Editing a minibinder against an IS200-like transposase domain protein

The target was a transposase IS200-like domain-containing protein from Bacillales: MARRVRLWYEGAKYHVTSRGIRKSSLFFEDEDFKKYLSYIEETKDRYPFQLHSYCLMTNHTHLQLETHETPLSTIMKHLNTKYAKYFNQKYDFSGHVFDKRYGAEHLNSREYEIDVSKYIHLNPVEAGMVTAPEEYPWSSYRTYLYGESEKNPHVNPNPILAFFPDPQPQYYQQYIQSLVTDKFFWEDGKIIKLEGEWFPCGLE

The starting binder had 78 residues: MENKEDKLKLLKFALEIMEELIESKRKTPLVIIIFKKDGSHHIIFANPNNAIVLKFADGSSEVYTYEELKEKIKELEK

In the starting model, the binder's first strand paired backbone to backbone with target residues D182, F184 and W186. Its first helix covered the target's F184, W186 and I191, while its second and third strands lay against a largely aromatic target patch of F163, F164, P165 and Y171. Every residue numbered above 100 here belongs to the target. Structures and outcomes alike came from computation, with no assay behind them. Each design was compared with its parent, the best design up to that point.

1. E16Q, in the binder's first helix, left predicted affinity essentially unchanged. Neither glutamate nor glutamine made a consistent contact with the target, so the charge seemed to matter little here. The starting design remained the parent.

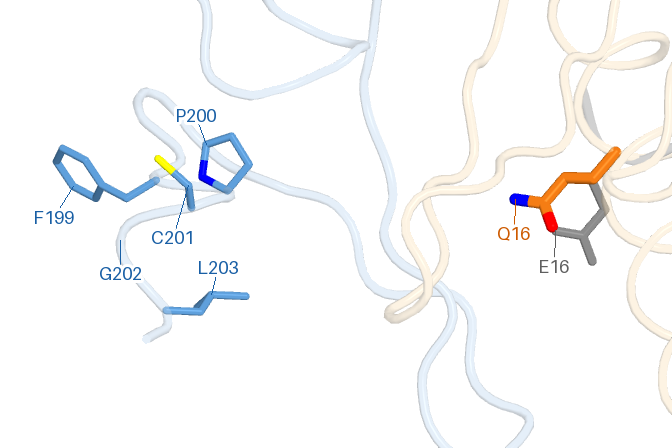
E16Q, with the old side chain in gray, the new one in orange and target residues F199 to L203 in blue. Here and below, any dashes link polar atoms that lie close in one sampled model; the discussion ignores those that don't recur across predictions.

2. V31Y, in the first strand, was predicted to impair binding severely. The valine had nestled against target Y175, S178 and T181 while its backbone paired with D182. With tyrosine, the binder could not be placed reliably, perhaps because the ring was too large for that space. The edit was dropped.

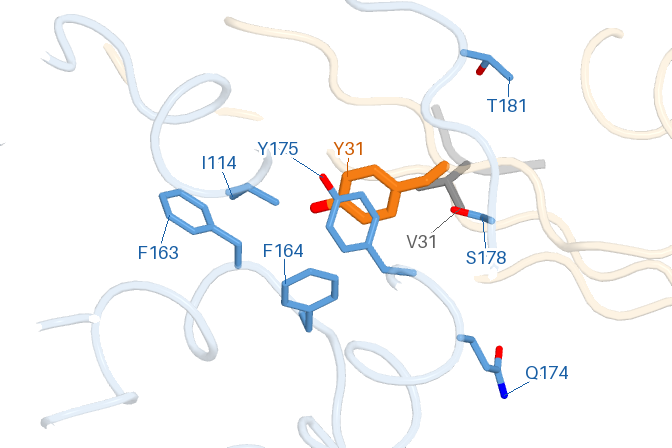
V31Y among target residues including Y175, S178 and T181.

3. I43L and V53T, in the second and third strands, were together expected to enhance affinity. Leucine rested on target F163, where isoleucine had also reached F164. Threonine gave up valine's contact with target P165 but stayed against Y171 and hydrogen-bonded to it. A small hydroxyl-bearing residue plausibly suited that tyrosine, although neither edit was tested alone. This design became the parent.

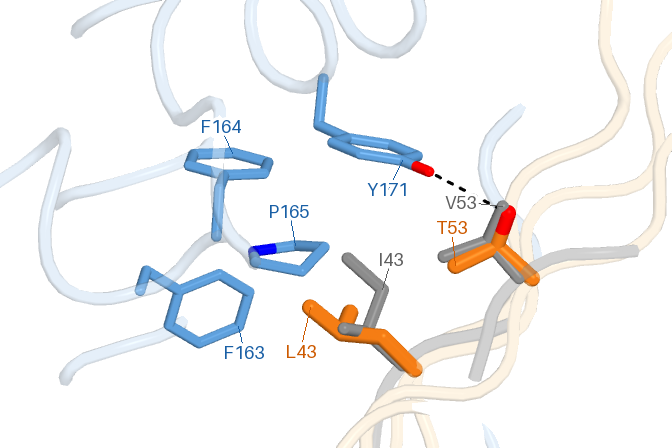
I43L and V53T with target F163, F164, P165 and Y171.

4. With V31K and I34M, both in the first strand, predicted affinity fell sharply. In the parent, V31 lay against target Y175, S178 and T181, and I34 against F184, W186 and I191; the edited binder had no trustworthy position. Lysine, like tyrosine, may have been too large at 31, but methionine could have contributed. Neither was kept.

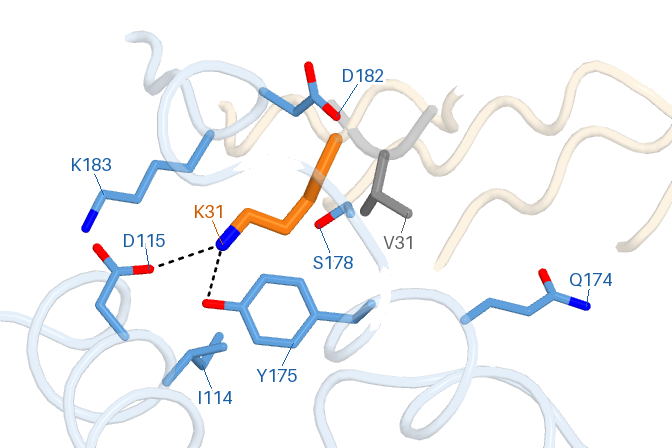
V31K with target residues including Y175, S178 and D182.

5. F35Y in the first strand and F45W in the second were predicted to impair binding. Y35 preserved the backbone pairing and touched target F185 in place of K183. W45 hydrogen-bonded to target Q174 but lost F164 and P165, and binder I33 lost its backbone bond to D182. The larger rings may have disturbed the fit, though their effects could not be separated. The parent stood.

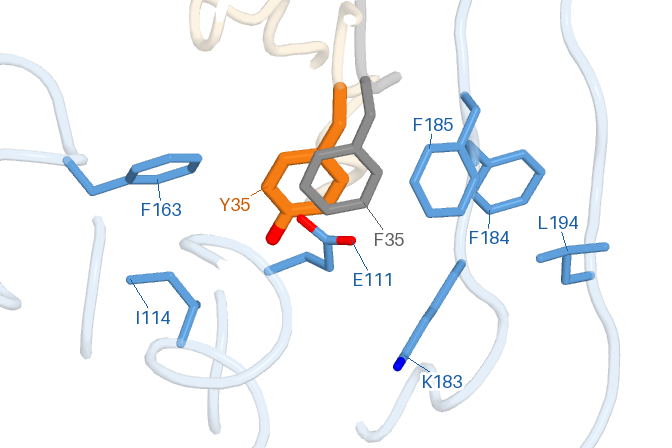
F35Y with target residues including E111, K183 and F185.

6. F45Y on its own was expected to reduce affinity. Tyrosine met the same target residues as phenylalanine: F164, P165, Y171 and Q174. However, binder N47 lost its hydrogen bond to Q174, and I33 lost its hold on T181 and its backbone bond to D182. Accommodating the hydroxyl apparently had a cost elsewhere, and F45 stayed.

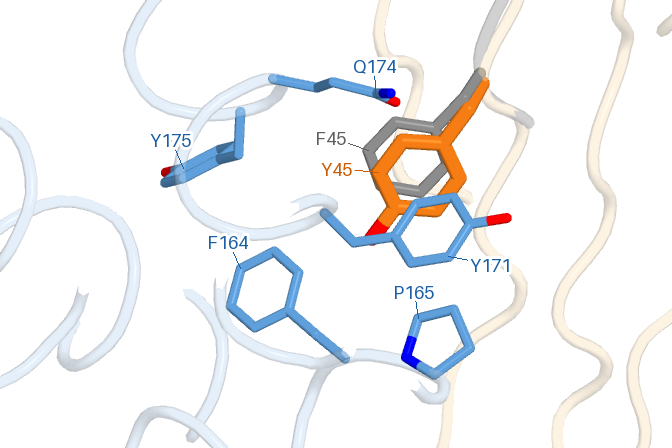
F45Y with target F164, P165, Y171, Q174 and Y175.

7. K36R, at the end of the first strand, made no appreciable difference to predicted binding. Both long, positively charged side chains lay against target W186, consistent with their being interchangeable there. The parent was unchanged.

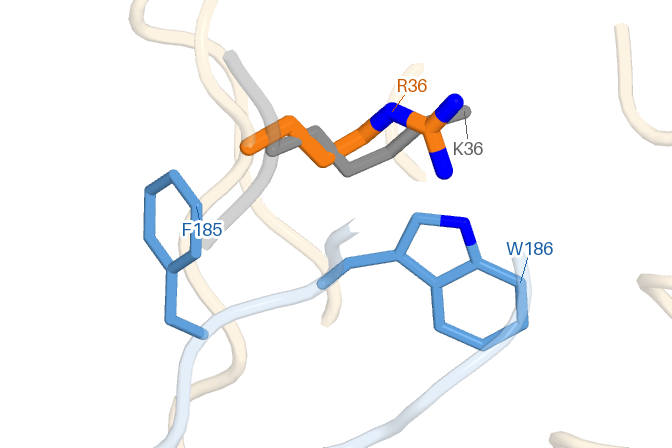
K36R beside target F185 and W186.

8. Predicted affinity fell with D6F, in the first helix. Aspartate and phenylalanine both touched target W186, so the contacts did not explain the loss. Offering that tryptophan an aromatic neighbor brought no benefit here, and the edit was discarded.

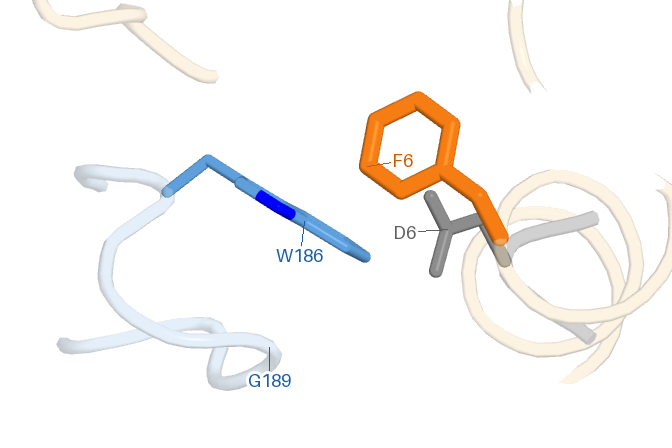
D6F beside target W186 and G189.

9. T28D, in the loop before the first strand, combined with K36R, was predicted to improve binding. Threonine had only grazed target Q177 and L179, whereas aspartate lay against L179 and hydrogen-bonded to its backbone. Binder P29 gained a backbone hydrogen bond to S178, V31 paired again with D182, and R36 stayed on W186. Since K36R alone had been neutral in the same parent, T28D probably supplied the gain by anchoring the loop. Both were carried forward.

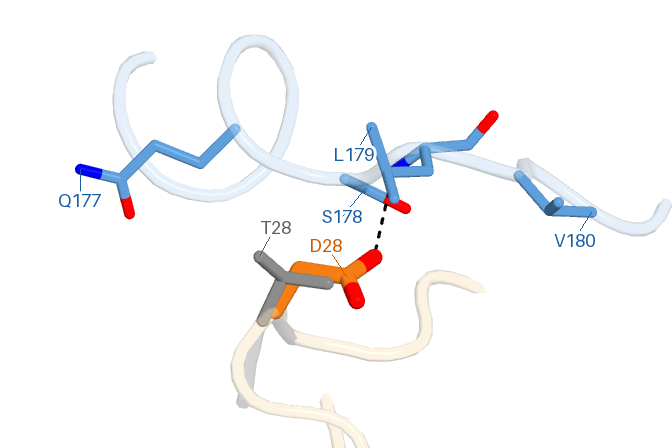
T28D with target Q177, S178, L179 and V180.

10. Predicted affinity rose with K9I in the first helix and H42Y in the second strand. Isoleucine gave up lysine's hydrogen bond to the target's G189 backbone but fitted against W186, G189 and I191. Tyrosine settled onto W186, which histidine had scarcely reached. Either or both may have helped by covering this nonpolar surface more fully, and the pair entered the parent.

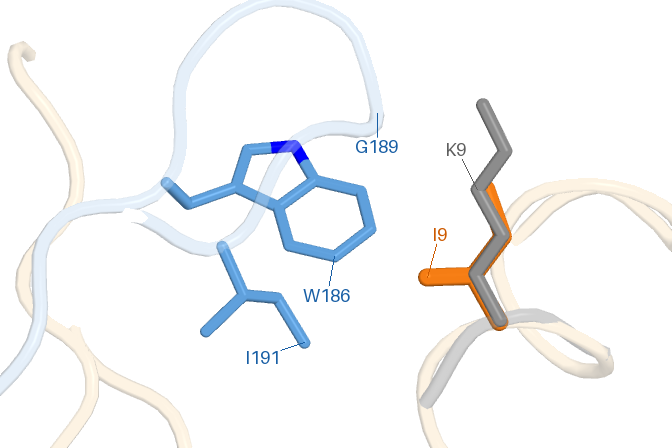
K9I with target W186, G189 and I191.

11. F45K was expected to reduce affinity greatly. Phenylalanine had sat among target F164, P165, Y171 and Q174, but lysine found no lasting partner. The binder shifted, separating its D28 from L179 and its P29 from Q177. Together with the tyrosine result, this suggested that the patch preferred a plain nonpolar ring. F45 was retained.

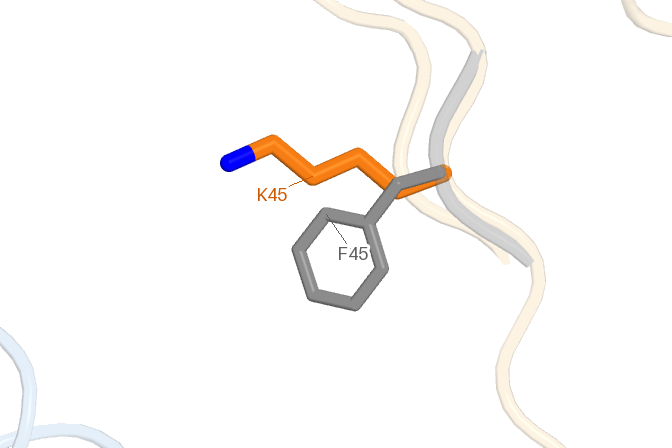
F45K, with the old binder laid onto the new pose and no target residue near enough to draw.

12. L10N, in the first helix, was predicted to impair binding severely and was not kept. Asparagine still touched target W186, as leucine had, so the contacts alone gave no reason. Possibly a polar amide was a poor cover for the indole ring, or asparagine weakened the helix.

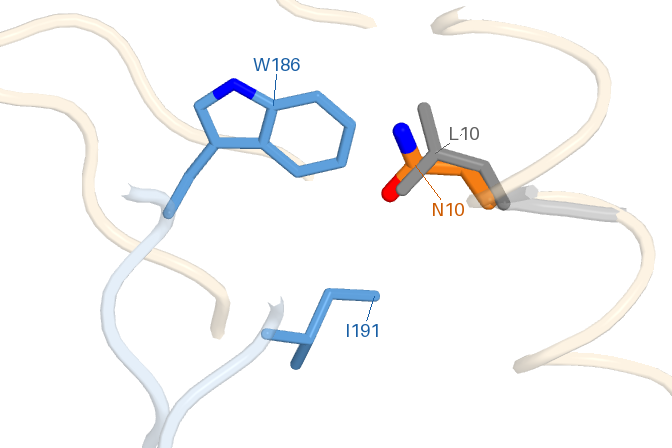
L10N beside target W186 and I191.

13. D6A in the first helix and P29Y in the loop lowered predicted affinity. Alanine remained against target W186. Tyrosine kept proline's contact with target Q174 but lost Q177 and the backbone hydrogen bond to S178, while binder V31 left S178 and N47 lost its bond to Q174. Proline may have held the loop in shape, but replacing D6 had already proved costly by itself, so either edit could have been responsible. Both were dropped.

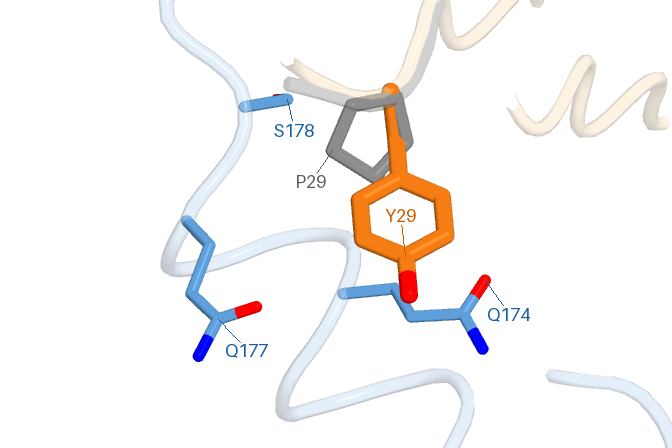
P29Y with target Q174, Q177 and S178.

14. F35I, in the first strand, was expected to enhance affinity. Isoleucine kept the contact with target E111 and the backbone pairing with F184 and W186, exchanging K183 and L194 for F185. Binder H41 moved its hydrogen bond from the F163 backbone to E111. A smaller side chain may have let this region settle more comfortably. The design became the parent.

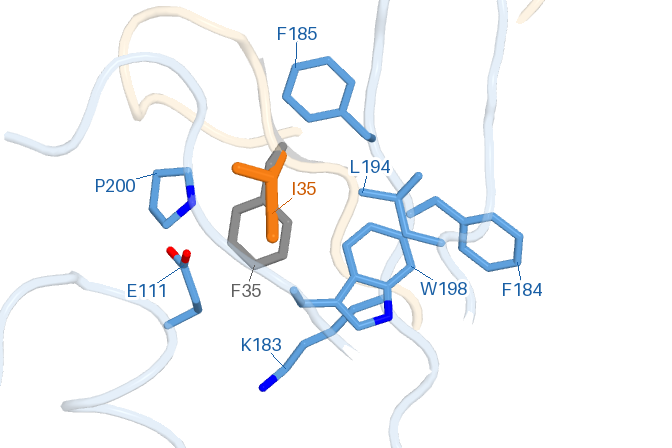
F35I with target residues including E111, K183, F185 and L194.

15. Predicted affinity fell steeply with K37Y, in the loop after the first strand, and Y42M, in the second. Y37 touched target F185 where lysine had touched E187, and methionine replaced the ring against W186. Farther away, binder D28 and P29 lost their hydrogen bonds to L179 and S178. Losing the positive charge or the aromatic cover could have mattered; neither edit was tested alone or kept.

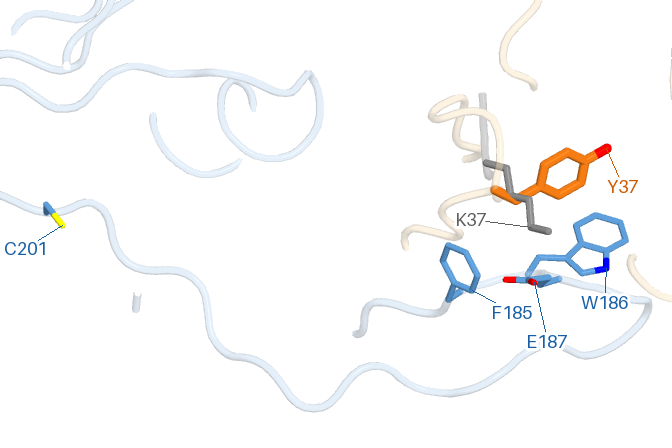
K37Y with target F185, W186, E187 and C201.

16. H41R, in the second strand, was predicted to impair binding. Histidine had touched target R110 and F163 and hydrogen-bonded to E111. Arginine formed a salt bridge with E111 but brought its positive charge close to R110, and binder F45 lost contact with Q174. Repulsion may have outweighed the new ion pair, and H41 stayed.

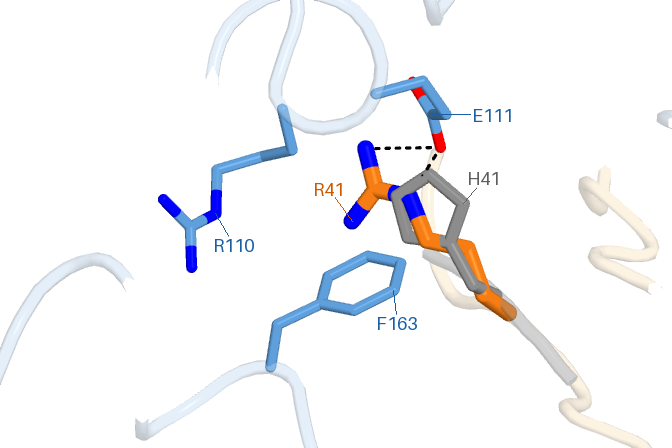
H41R with target R110, E111 and F163.

17. V31Y and T53M, in the first and third strands, were expected to reduce affinity drastically. In the parent, V31 fitted against target Y175 and S178, and T53 hydrogen-bonded to Y171; after editing, no dependable complex emerged. V31Y alone had done the same to the starting design, making it the likely cause and leaving methionine's effect unknown. The parent was retained.

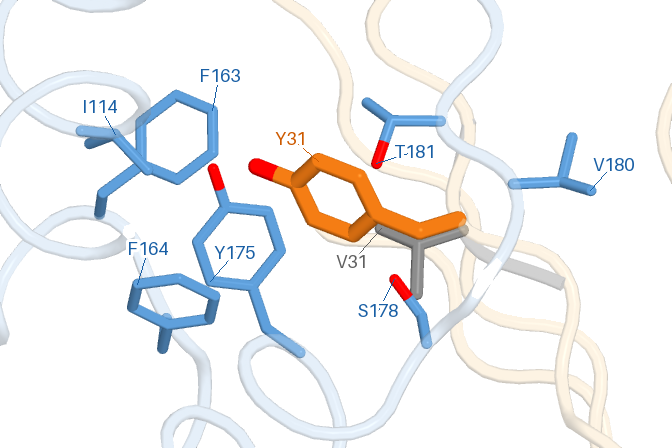
V31Y with target residues including F163, Y175, S178 and T181.

18. With I35Q, in the first strand, predicted affinity rose. Glutamine preserved isoleucine's backbone pairing and its contacts with target E111 and F185. It also reached W198 and F199, and hydrogen-bonded to E111 and the F199 backbone. Although binder V31 lost its pairing with D182, a slender side chain with a polar tip apparently suited this mixed pocket better than a purely nonpolar one. The edit was kept.

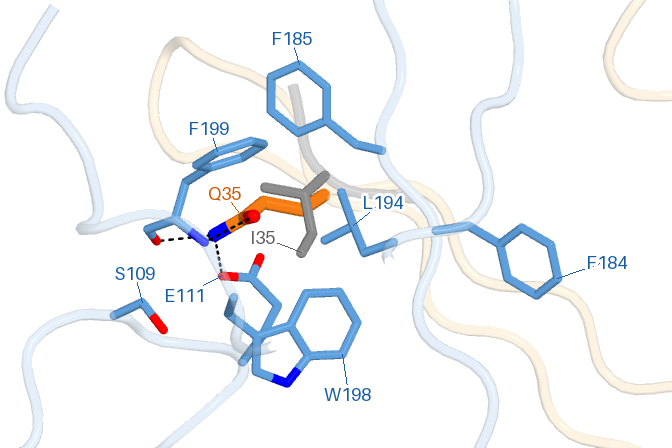
I35Q with target residues including E111, F185, W198 and F199.

Design 18 was the best overall, with a confidently modelled interface and predicted binding far better than at the start. It carried K9I, T28D, F35Q, K36R, H42Y, I43L and V53T: MENKEDKLILLKFALEIMEELIESKRKDPLVIIIQRKDGSHYLIFANPNNAITLKFADGSSEVYTYEELKEKIKELEK

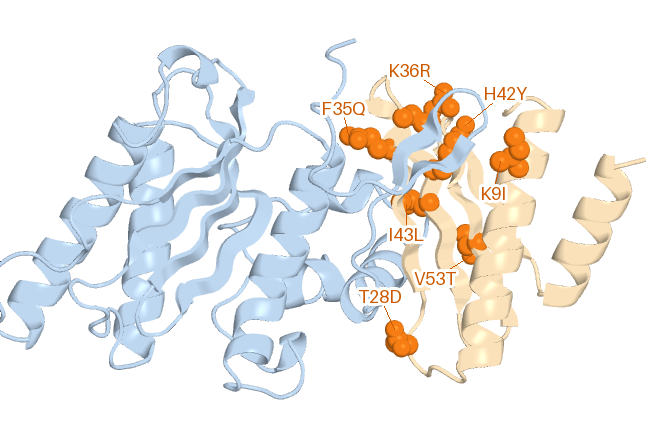
The final complex, with the target in pale blue, the binder in pale orange and side chains that differ from the start as orange spheres.

Against this target, the predictions favored a binder strand paired with the backbone of F184 and W186, with nonpolar cover over those side chains and I191. Binder I9, L10, F13, I34 and Y42 provided that cover. On the target patch formed by F163, F164, P165 and Y171, they favored phenylalanine at binder position 45, supported by L43 and T53, which were tested only as a pair. Position 31, against target Y175 and S178, did best with a compact valine.

Polar binder residues were favored where they met a specific partner: glutamine at 35 for target E111 and the F199 backbone, and aspartate at 28 for the L179 backbone. Positions 16 and 36 tolerated conservative edits. The predictions argued against bulky side chains at 31, a hydroxyl or positive charge at 45, asparagine at 10, phenylalanine in place of D6, and arginine at 41, where reaching target E111 also meant approaching R110.